The target is a metal-dependent protease of the PAD1/JAB1 superfamily, from Nitrososphaerota: MNILVLGGNTRELLSSHAAASEPHESCALLFGDEQEDRTVVREVYPARNADESPVSFSISPEELIRGYVKAGEMGLDVVGIFHSHPSSEAAPSGKDRQYMITNPVPWLIYSGIDGSFRAYILDGDIAEIRVC

The starting binder is a nanobody: QVQLVESGGGLVQAGGSLRLSCAASGILLRQATSAWYRQDPGKQRALVARITRRGSTDYDDSVKGRFTISRDNAKNTVHLQMNSLKPEDTAVYYCNAKLPFVEDPYWGQGTQVTVSS

Co-folded model of the target and the binder:
Amino acid sequence: MNILVLGGNTRELLSSHAAASEPHESCALLFGDEQEDRTVVREVYPARNADESPVSFSISPEELIRGYVKAGEMGLDVVGIFHSHPSSEAAPSGKDRQYMITNPVPWLIYSGIDGSFRAYILDGDIAEIRVC
Amino acid sequence: QVQLVESGGGLVQAGGSLRLSCAASGILLRQATSAWYRQDPGKQRALVARITRRGSTDYDDSVKGRFTISRDNAKNTVHLQMNSLKPEDTAVYYCNAKLPFVEDPYWGQGTQVTVSS
């Protein structure tokens, strides 16, 4: 079983980032540590949504690499990815599901409708995991 | 900028051994899935061996028991130990690394392995 632990002020940082990006989807890398039965998020790396879209997101390859370098400098790993849905529930879209197939790390989604955070992983099928 | 540089290829007699090395700069291989691919003239690159972030390995059936992939996180290198080499192992070998969320993998320039009978 995997649990995603959001340390410190992670929720506040991400919800603020999402609000500032509206009407577009916001995105970020999640830095932290992977443990046997949980993933602990310790830092948020806000990223620019290169799609500039309310229904999709992408992070440029250059920015992704900068994120990986930054995580390494902090002694952390890139342990997950975040994006927001300004106008829909915190559940993976068809595009999200395609991206998840090749990226078996926790996905944290925030809904601008109800303020919820939900997390998912690909383990055969997409499965919701607990957010603490 | 990300760079993968292979070394260790060359000419060896059948039954011999080679150790391929791939040194990475610009990324940490501890965060990547790394692999060795081979390419025969006029063909697409084919997976030979793969090692995941957690260290799980996977091999093409033709090399199981003869080849071993490994990663040295401290040196930021991935290796392919090639034992009991056969002439059919002759190919250009490429190092490959895939980071989560980065759409395309990174490739090295390739290193020639030639196994003579």
């Amino acid at each position: 079983m995997n649990i995603l632990v959001l340390g410190g002020n992670t929720r506040e940082l991400l919800s603020s980032h999402a609000a500032a990006s509206e009407p577009h989807e916001s995105c970020a890398l999640l830095f932290g540590d992977e443990q046997e039965d949980r993933t602990v998020v310790r830092e948020v790396y806000p990223a620019r949504n290169a799609d500039e879209s309310p229904v999709s997101f992408s992070i440029s390859p250059e920015e992704l690499i900068r994120g990986y370098v930054k995580a390494g400098e902090m002694g952390l790993d890139v342990v997950g990815i975040f994006h927001s849905h300004p106008s829909s529930e915190a559940a993976p879209s068809g595009k999200d599901r395609q991206y998840m197939i090749t990226n078996p790390v926790p996905w944290l989604i925030y809904s601008g409708i109800d303020g919820s955070f939900r997390a998912y992983i690909l383990d055969g099928d997409i499965a919701e995991i607990r957010v603490c | 900028q990300v760079q993968l540089v292979e070394s260790g290829g060359g000419l060896v007699q059948a039954g011999g051994s080679l150790r391929l090395s791939c040194a990475a700069s610009g990324i940490l291989l501890r965060q990547a899935t790394s692999a060795w691919y081979r390419q025969d003239p006029g063909k697409q690159r084919a997976l030979v061996a793969r090692i995941t972030r957690r260290g799980s390995t996977d091999y093409d059936d033709s090399v199981k028991g003869r080849f071993t992939i490994s990663r040295d996180n401290a040196k930021n290198t991935v290796h392919l130990q090639m034992n009991s080499l056969k002439p059919e192992d002759t190919a250009v070998y490429y190092c490959n690394a895939k980071l989560p969320f980065v759409e395309d993998p990174y490739w090295g320039q390739g290193t020639q392995v030639t196994v003579s009978s």

The site joins a target helix bearing L64, I65 and Y68 to loops around D77 and N103 and the strand residues I81 and W107. The nanobody's CDR3 lies against this largely hydrophobic surface, while CDR1 reaches D77 and the backbone of V78. Residues are numbered sequentially along each chain, not by an antibody scheme. Every structure and outcome here is a computed prediction, and none is a laboratory measurement. Each candidate is compared with the working design, the best so far.

What happens with Q31->H, when this CDR1 glutamine rests against target Y68 and D77 and hydrogen-bonds to the backbone of V78? The candidate scores below the starting design. Its binding position is too uncertain for contacts to explain the loss.

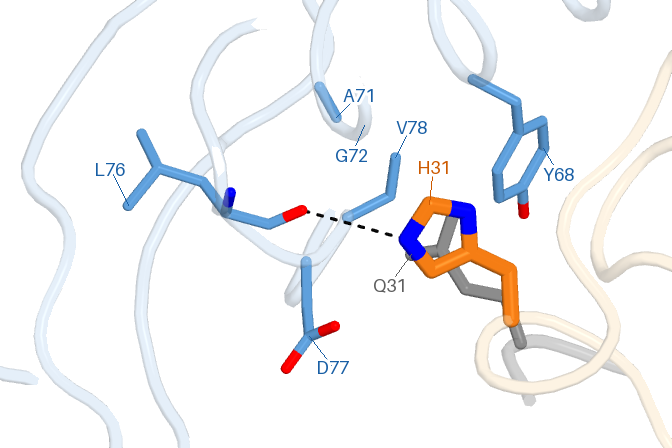
Q31->H is shown near target Y68, D77 and V78, with the old side chain gray, the new one orange and target residues blue. The close-ups each come from a single predicted structure, whose polar contacts are dashed; only those that persist from model to model count as bonds in the text.

How does L99->K fare, replacing a CDR3 leucine that lies against target Y68? Predicted affinity falls sharply. No reliable arrangement emerges, though a charged group plausibly suits this aromatic surface poorly.

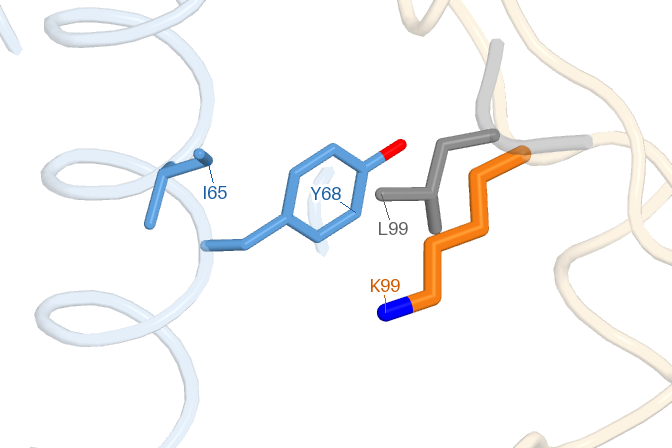
L99->K is shown beside target I65 and Y68.

In CDR1, R30 forms a salt bridge with target D77, so what does R30->S do? It is inferior by the score. The modelled complex is uncertain, but a short, neutral serine cannot supply the charge pair, which may account for the drop.

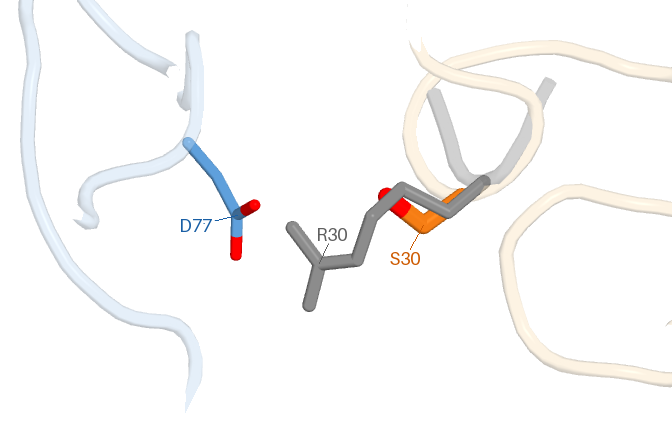
R30->S is shown with target D77.

What about Q31->Y, at the glutamine that meets target Y68, D77 and the V78 backbone? This scores far below the working design. The nanobody cannot be placed with confidence, so it is only a guess that tyrosine is too bulky to keep a backbone hydrogen bond.

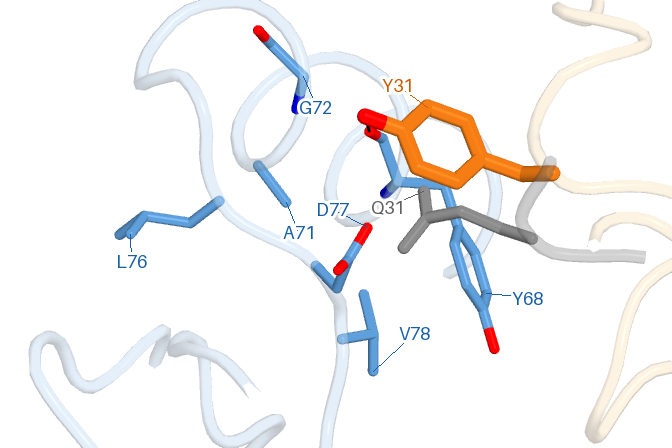
Q31->Y appears among target Y68, D77 and V78.

What follows from L99->Q, which swaps the leucine on target Y68 for a neutral, polar side chain? Predicted affinity falls steeply, leaving no trustworthy pose. Together with lysine, this suggests that a flexible chain with a polar tip is a poor partner for the target's ring.

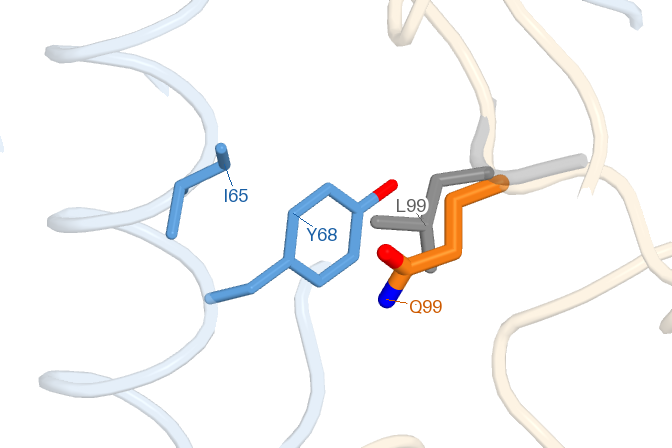
L99->Q appears next to target I65 and Y68.

And L99->Y, which offers target Y68 an aromatic ring in place of that leucine? It scores above the start and becomes the working design. The tyrosine keeps the Y68 contact, perhaps with a broader, more rigid face. Elsewhere, binder I27 meets target V69, binder P100 settles against Y68, and binder R54 forms a salt bridge with target E34. Binder R53 loses its hydrogen bond to the target's V78 backbone, and binder F101 leaves the target's own Y99. The gain may therefore reflect a wider shift in fit.

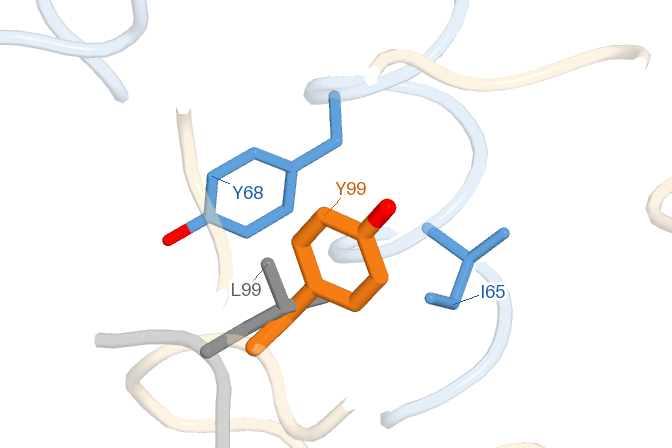
L99->Y is drawn with target I65 and Y68.

With V102 in CDR3 now touching target L64 and I65, what does V102->I change? The score is about level, and valine stays. Isoleucine adds target Y68 to those contacts, but binder I27 leaves V69 and binder P100 stops packing against Y68, so gains and losses may cancel.

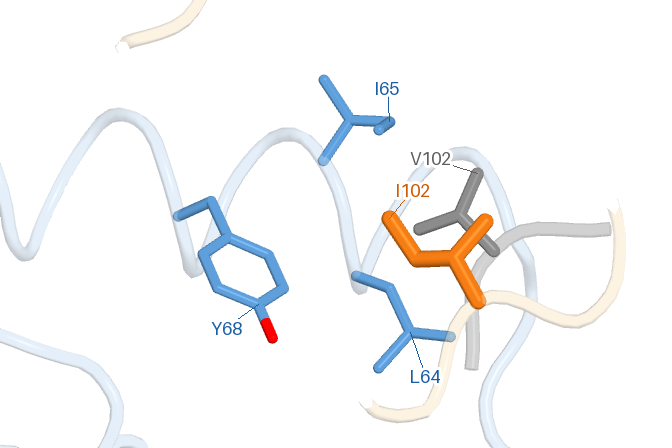
V102->I is shown against target L64, I65 and Y68.

How does V102->L compare, at the same valine on target L64 and I65? Predicted affinity is essentially unchanged, and the mutation is not kept. Leucine extends to target P61, while the same binder I27 and P100 contacts disappear, apparently another even trade.

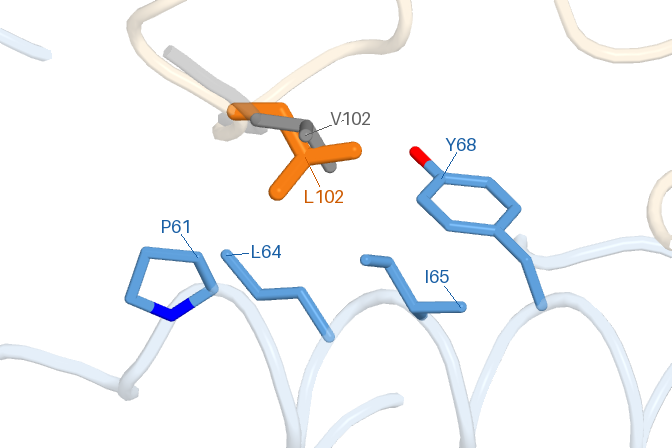
V102->L is shown against target P61, L64, I65 and Y68.

Binder P100 lies against target Y68 and hydrogen-bonds to it through its own backbone, so what comes of P100->L? Predicted affinity rises, and the working design becomes L99->Y + P100->L. Leucine keeps the hydrogen bond and packs against target V105 instead. Neighbouring F101 gains target V78 and G80, although binder I27 loses V69 and binder V102 loses I65. Removing proline's constraint may let CDR3 seat its phenylalanine more fully.

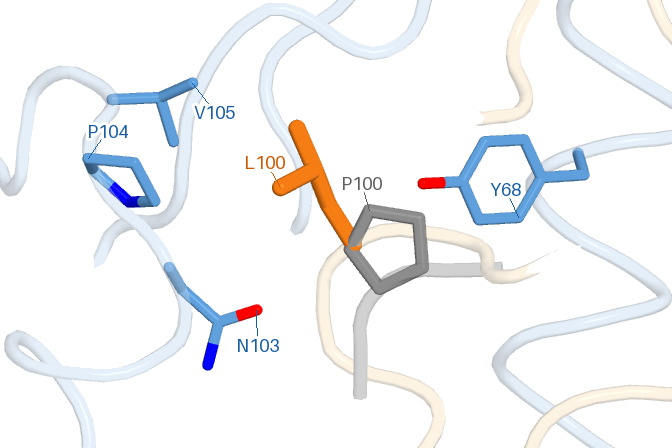
P100->L is drawn with target Y68, N103, P104 and V105.

What does Q31->W bring, where glutamine currently touches target Y68 and bonds to the V78 backbone? The candidate is far inferior by the score. Tryptophan spreads across target Y68, A71, G72 and D77 and hydrogen-bonds to D77, but the backbone bond is gone and binder F101 loses target V78, G80 and V105. The large ring seems to win local contact at the expense of CDR3's fit.

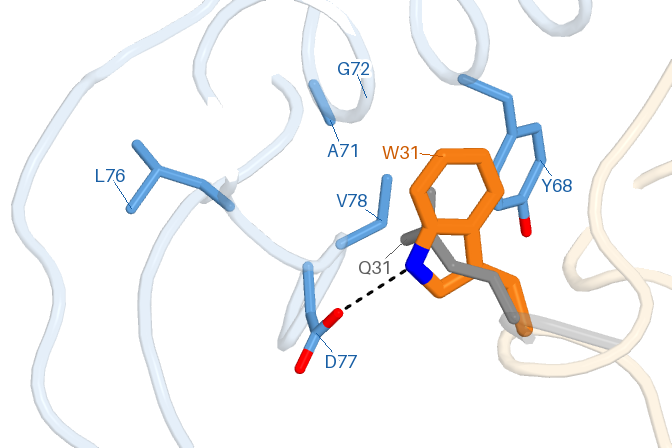
Q31->W appears among target Y68, A71, G72 and D77.

Now that binder V102 touches only target L64, how does V102->L fare? It roughly ties the working design, which keeps its valine. Leucine adds target P61 and I65 while binder F101 loses V78, possibly offsetting the extra helix contact.

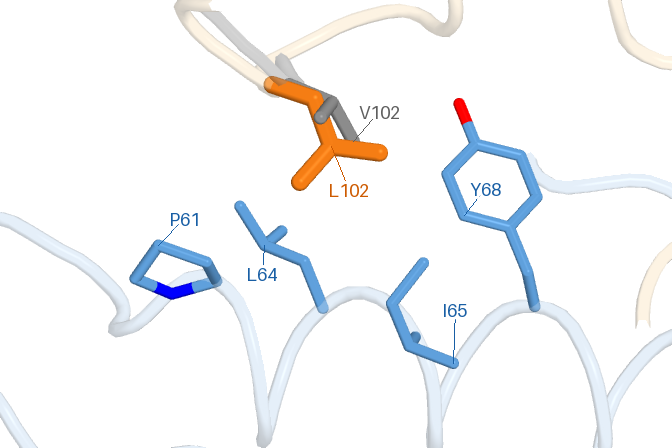
V102->L is drawn beside target P61, L64, I65 and Y68.

What if Q31->K replaces the glutamine on target Y68 and the V78 backbone, bringing a positive charge near D77? Predicted affinity falls a long way. There is no dependable structure to interpret, but a nearby acid is evidently not enough to make lysine suitable.

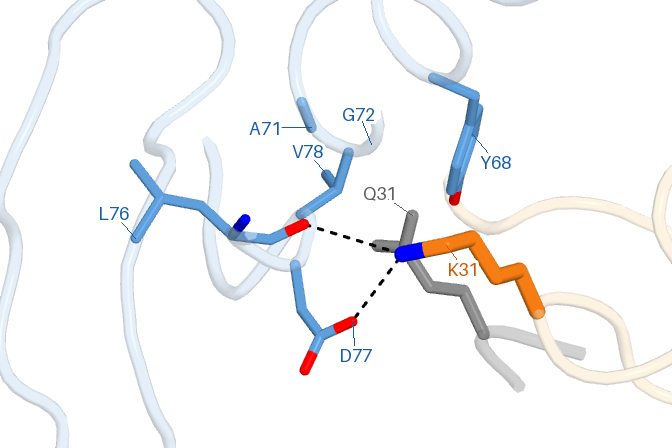
Q31->K is shown near target Y68, D77 and V78.

In CDR2, R54 pairs with target E34, so what is the effect of R54->K? The score holds about steady, and arginine is retained. Lysine preserves the salt bridge and also rests against E34, suggesting that either positive side chain can serve.

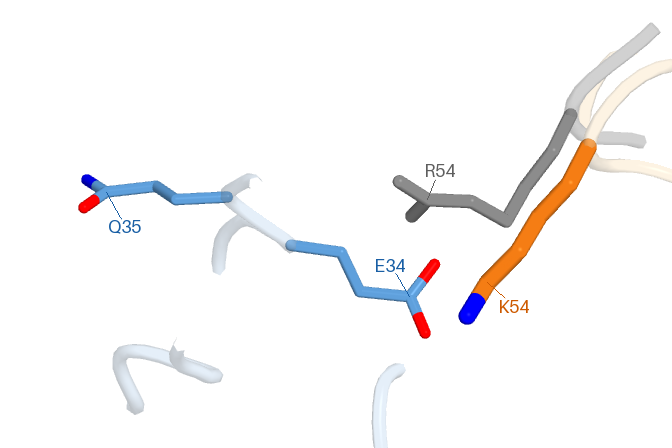
R54->K is shown with target E34 and Q35.

What about P105->G, at a CDR3 proline with no consistent target contact? It scores far below the working design. Glycine makes no lasting contact either, yet binder I27 loses its present contacts with target I65 and Y68. Proline may hold the loop in a useful shape that flexible glycine cannot maintain.

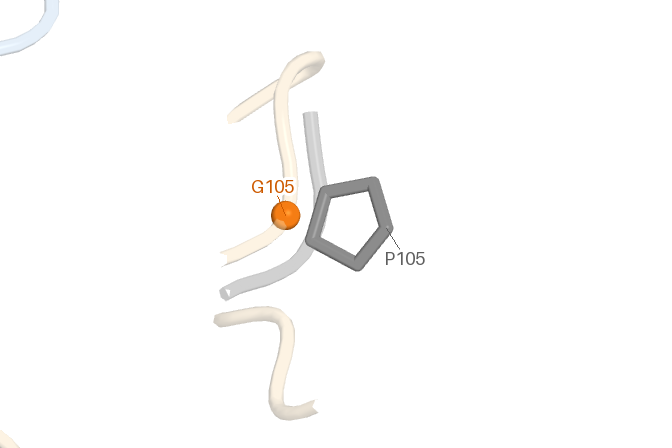
P105->G is shown with no target residue close enough to draw.

How does Q31->H fare on the L99->Y + P100->L background, where glutamine contacts target Y68 and the V78 backbone? It is superior by the score and joins the working design. Histidine lies against target Y68, A71 and D77 and hydrogen-bonds to the backbone of L76, while binder I27 loses I65. A compact polar ring seems to combine packing with backbone bonding. The same mutation lowers the score of the starting design, so its benefit probably depends on how the altered CDR3 positions the nanobody.

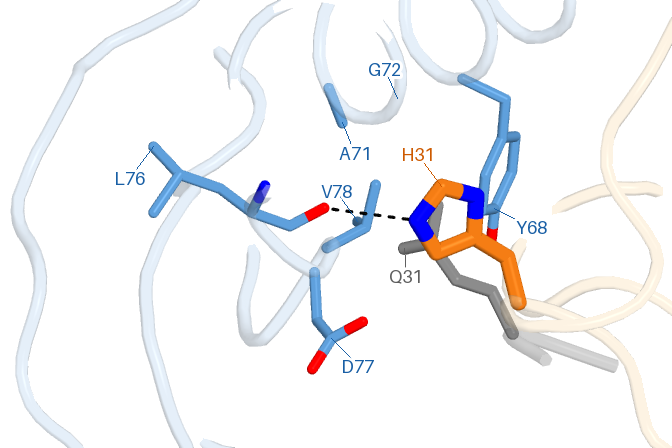
Q31->H is drawn with target Y68, A71, L76 and D77.

What results from V102->F, which puts a ring where valine touches target L64? Predicted affinity falls markedly. Phenylalanine covers target P61, L64, I65 and Y68, and binder Y99 gains I65. However, binder V2, I27 and H31 lose target I65, Y68 and A71, respectively. Unlike the smaller aliphatic replacements, the ring may be bulky enough to lever much of the nanobody away from the helix.

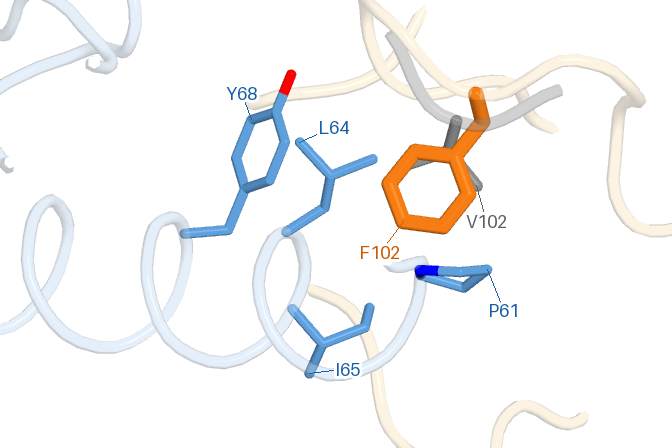
V102->F appears against target P61, L64, I65 and Y68.

Binder H31 meets target Y68, A71, D77 and the L76 backbone, so where does H31->N land? It scores far below the working design. Asparagine touches Y68 and bonds to the V78 backbone, much as glutamine does, while binder F101 loses target V78 and G80. A backbone hydrogen bond alone appears not to replace histidine's broader fit.

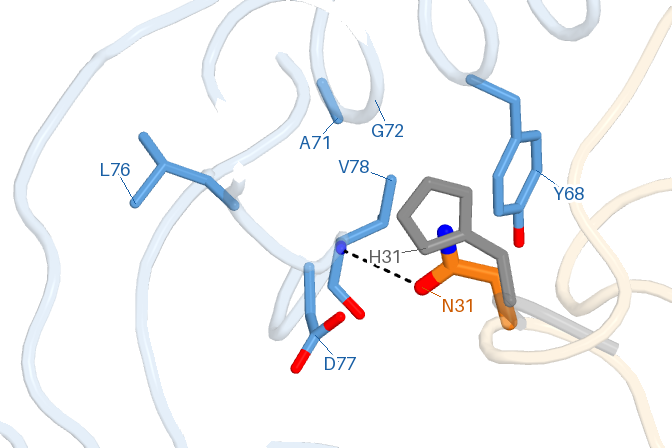
H31->N is shown among target Y68, A71, L76, D77 and V78.

What does F101->L do to a CDR3 residue surrounded by target L29, L64, V78, G80, I81, N103, V105 and W107, with a backbone hydrogen bond to N103? The candidate is inferior by the score. Leucine keeps that bond but contacts only L64, I81 and N103, probably leaving the pocket underfilled.

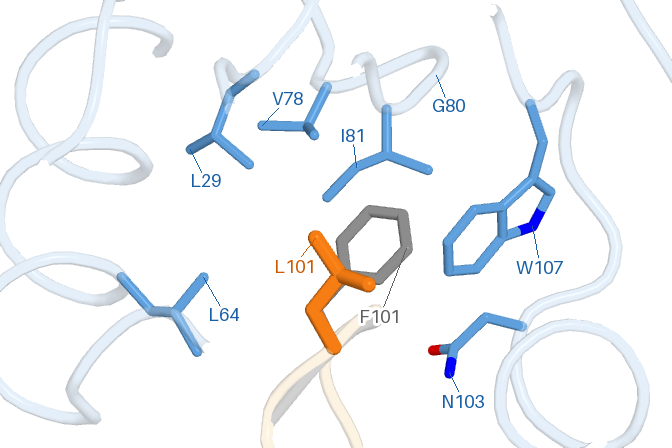
F101->L is drawn with target L29, L64, V78, G80, I81, N103 and W107.

The best design overall is Q31->H + L99->Y + P100->L. It scores far above the start, and its interface is predicted with moderate confidence.

Its sequence is: QVQLVESGGGLVQAGGSLRLSCAASGILLRHATSAWYRQDPGKQRALVARITRRGSTDYDDSVKGRFTISRDNAKNTVHLQMNSLKPEDTAVYYCNAKYLFVEDPYWGQGTQVTVSS

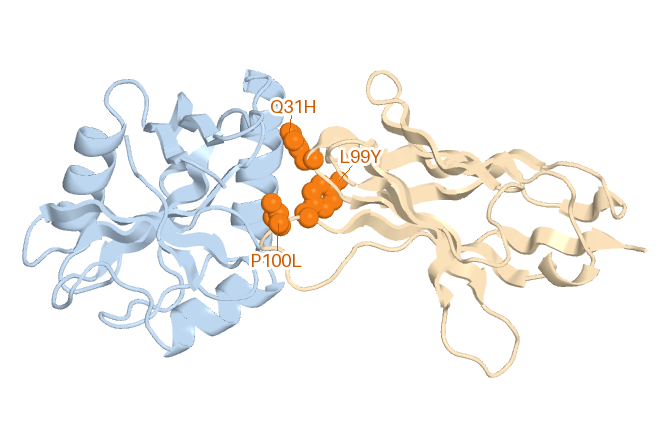
The final complex shows the target in pale blue and the binder in pale orange, with side chains that differ from the start as orange spheres.

For this target, the predictions favor a hydrophobic CDR3 built around binder F101, whose ring fills the pocket near target I81 and W107. Beside it they prefer tyrosine at 99 against target Y68, and leucine at 100 against target N103 and V105. Binder position 102 accepts valine, isoleucine or leucine. With that CDR3 in place, histidine is favored at binder position 31, spanning the target helix and the L76 backbone. Positive side chains suit the acidic edges, with arginine at binder 30 for target D77 and arginine or lysine at binder 54 for target E34.

On the binder, the predictions disfavor lysine or glutamine at 99, serine at 30, leucine at 101 and phenylalanine at 102, as well as tyrosine, tryptophan, lysine or asparagine at 31. They also favor keeping proline over glycine at 105, even without a steady target contact. Extra bulk is best avoided where it adds local contacts but loosens the modelled fit of F101 or CDR1.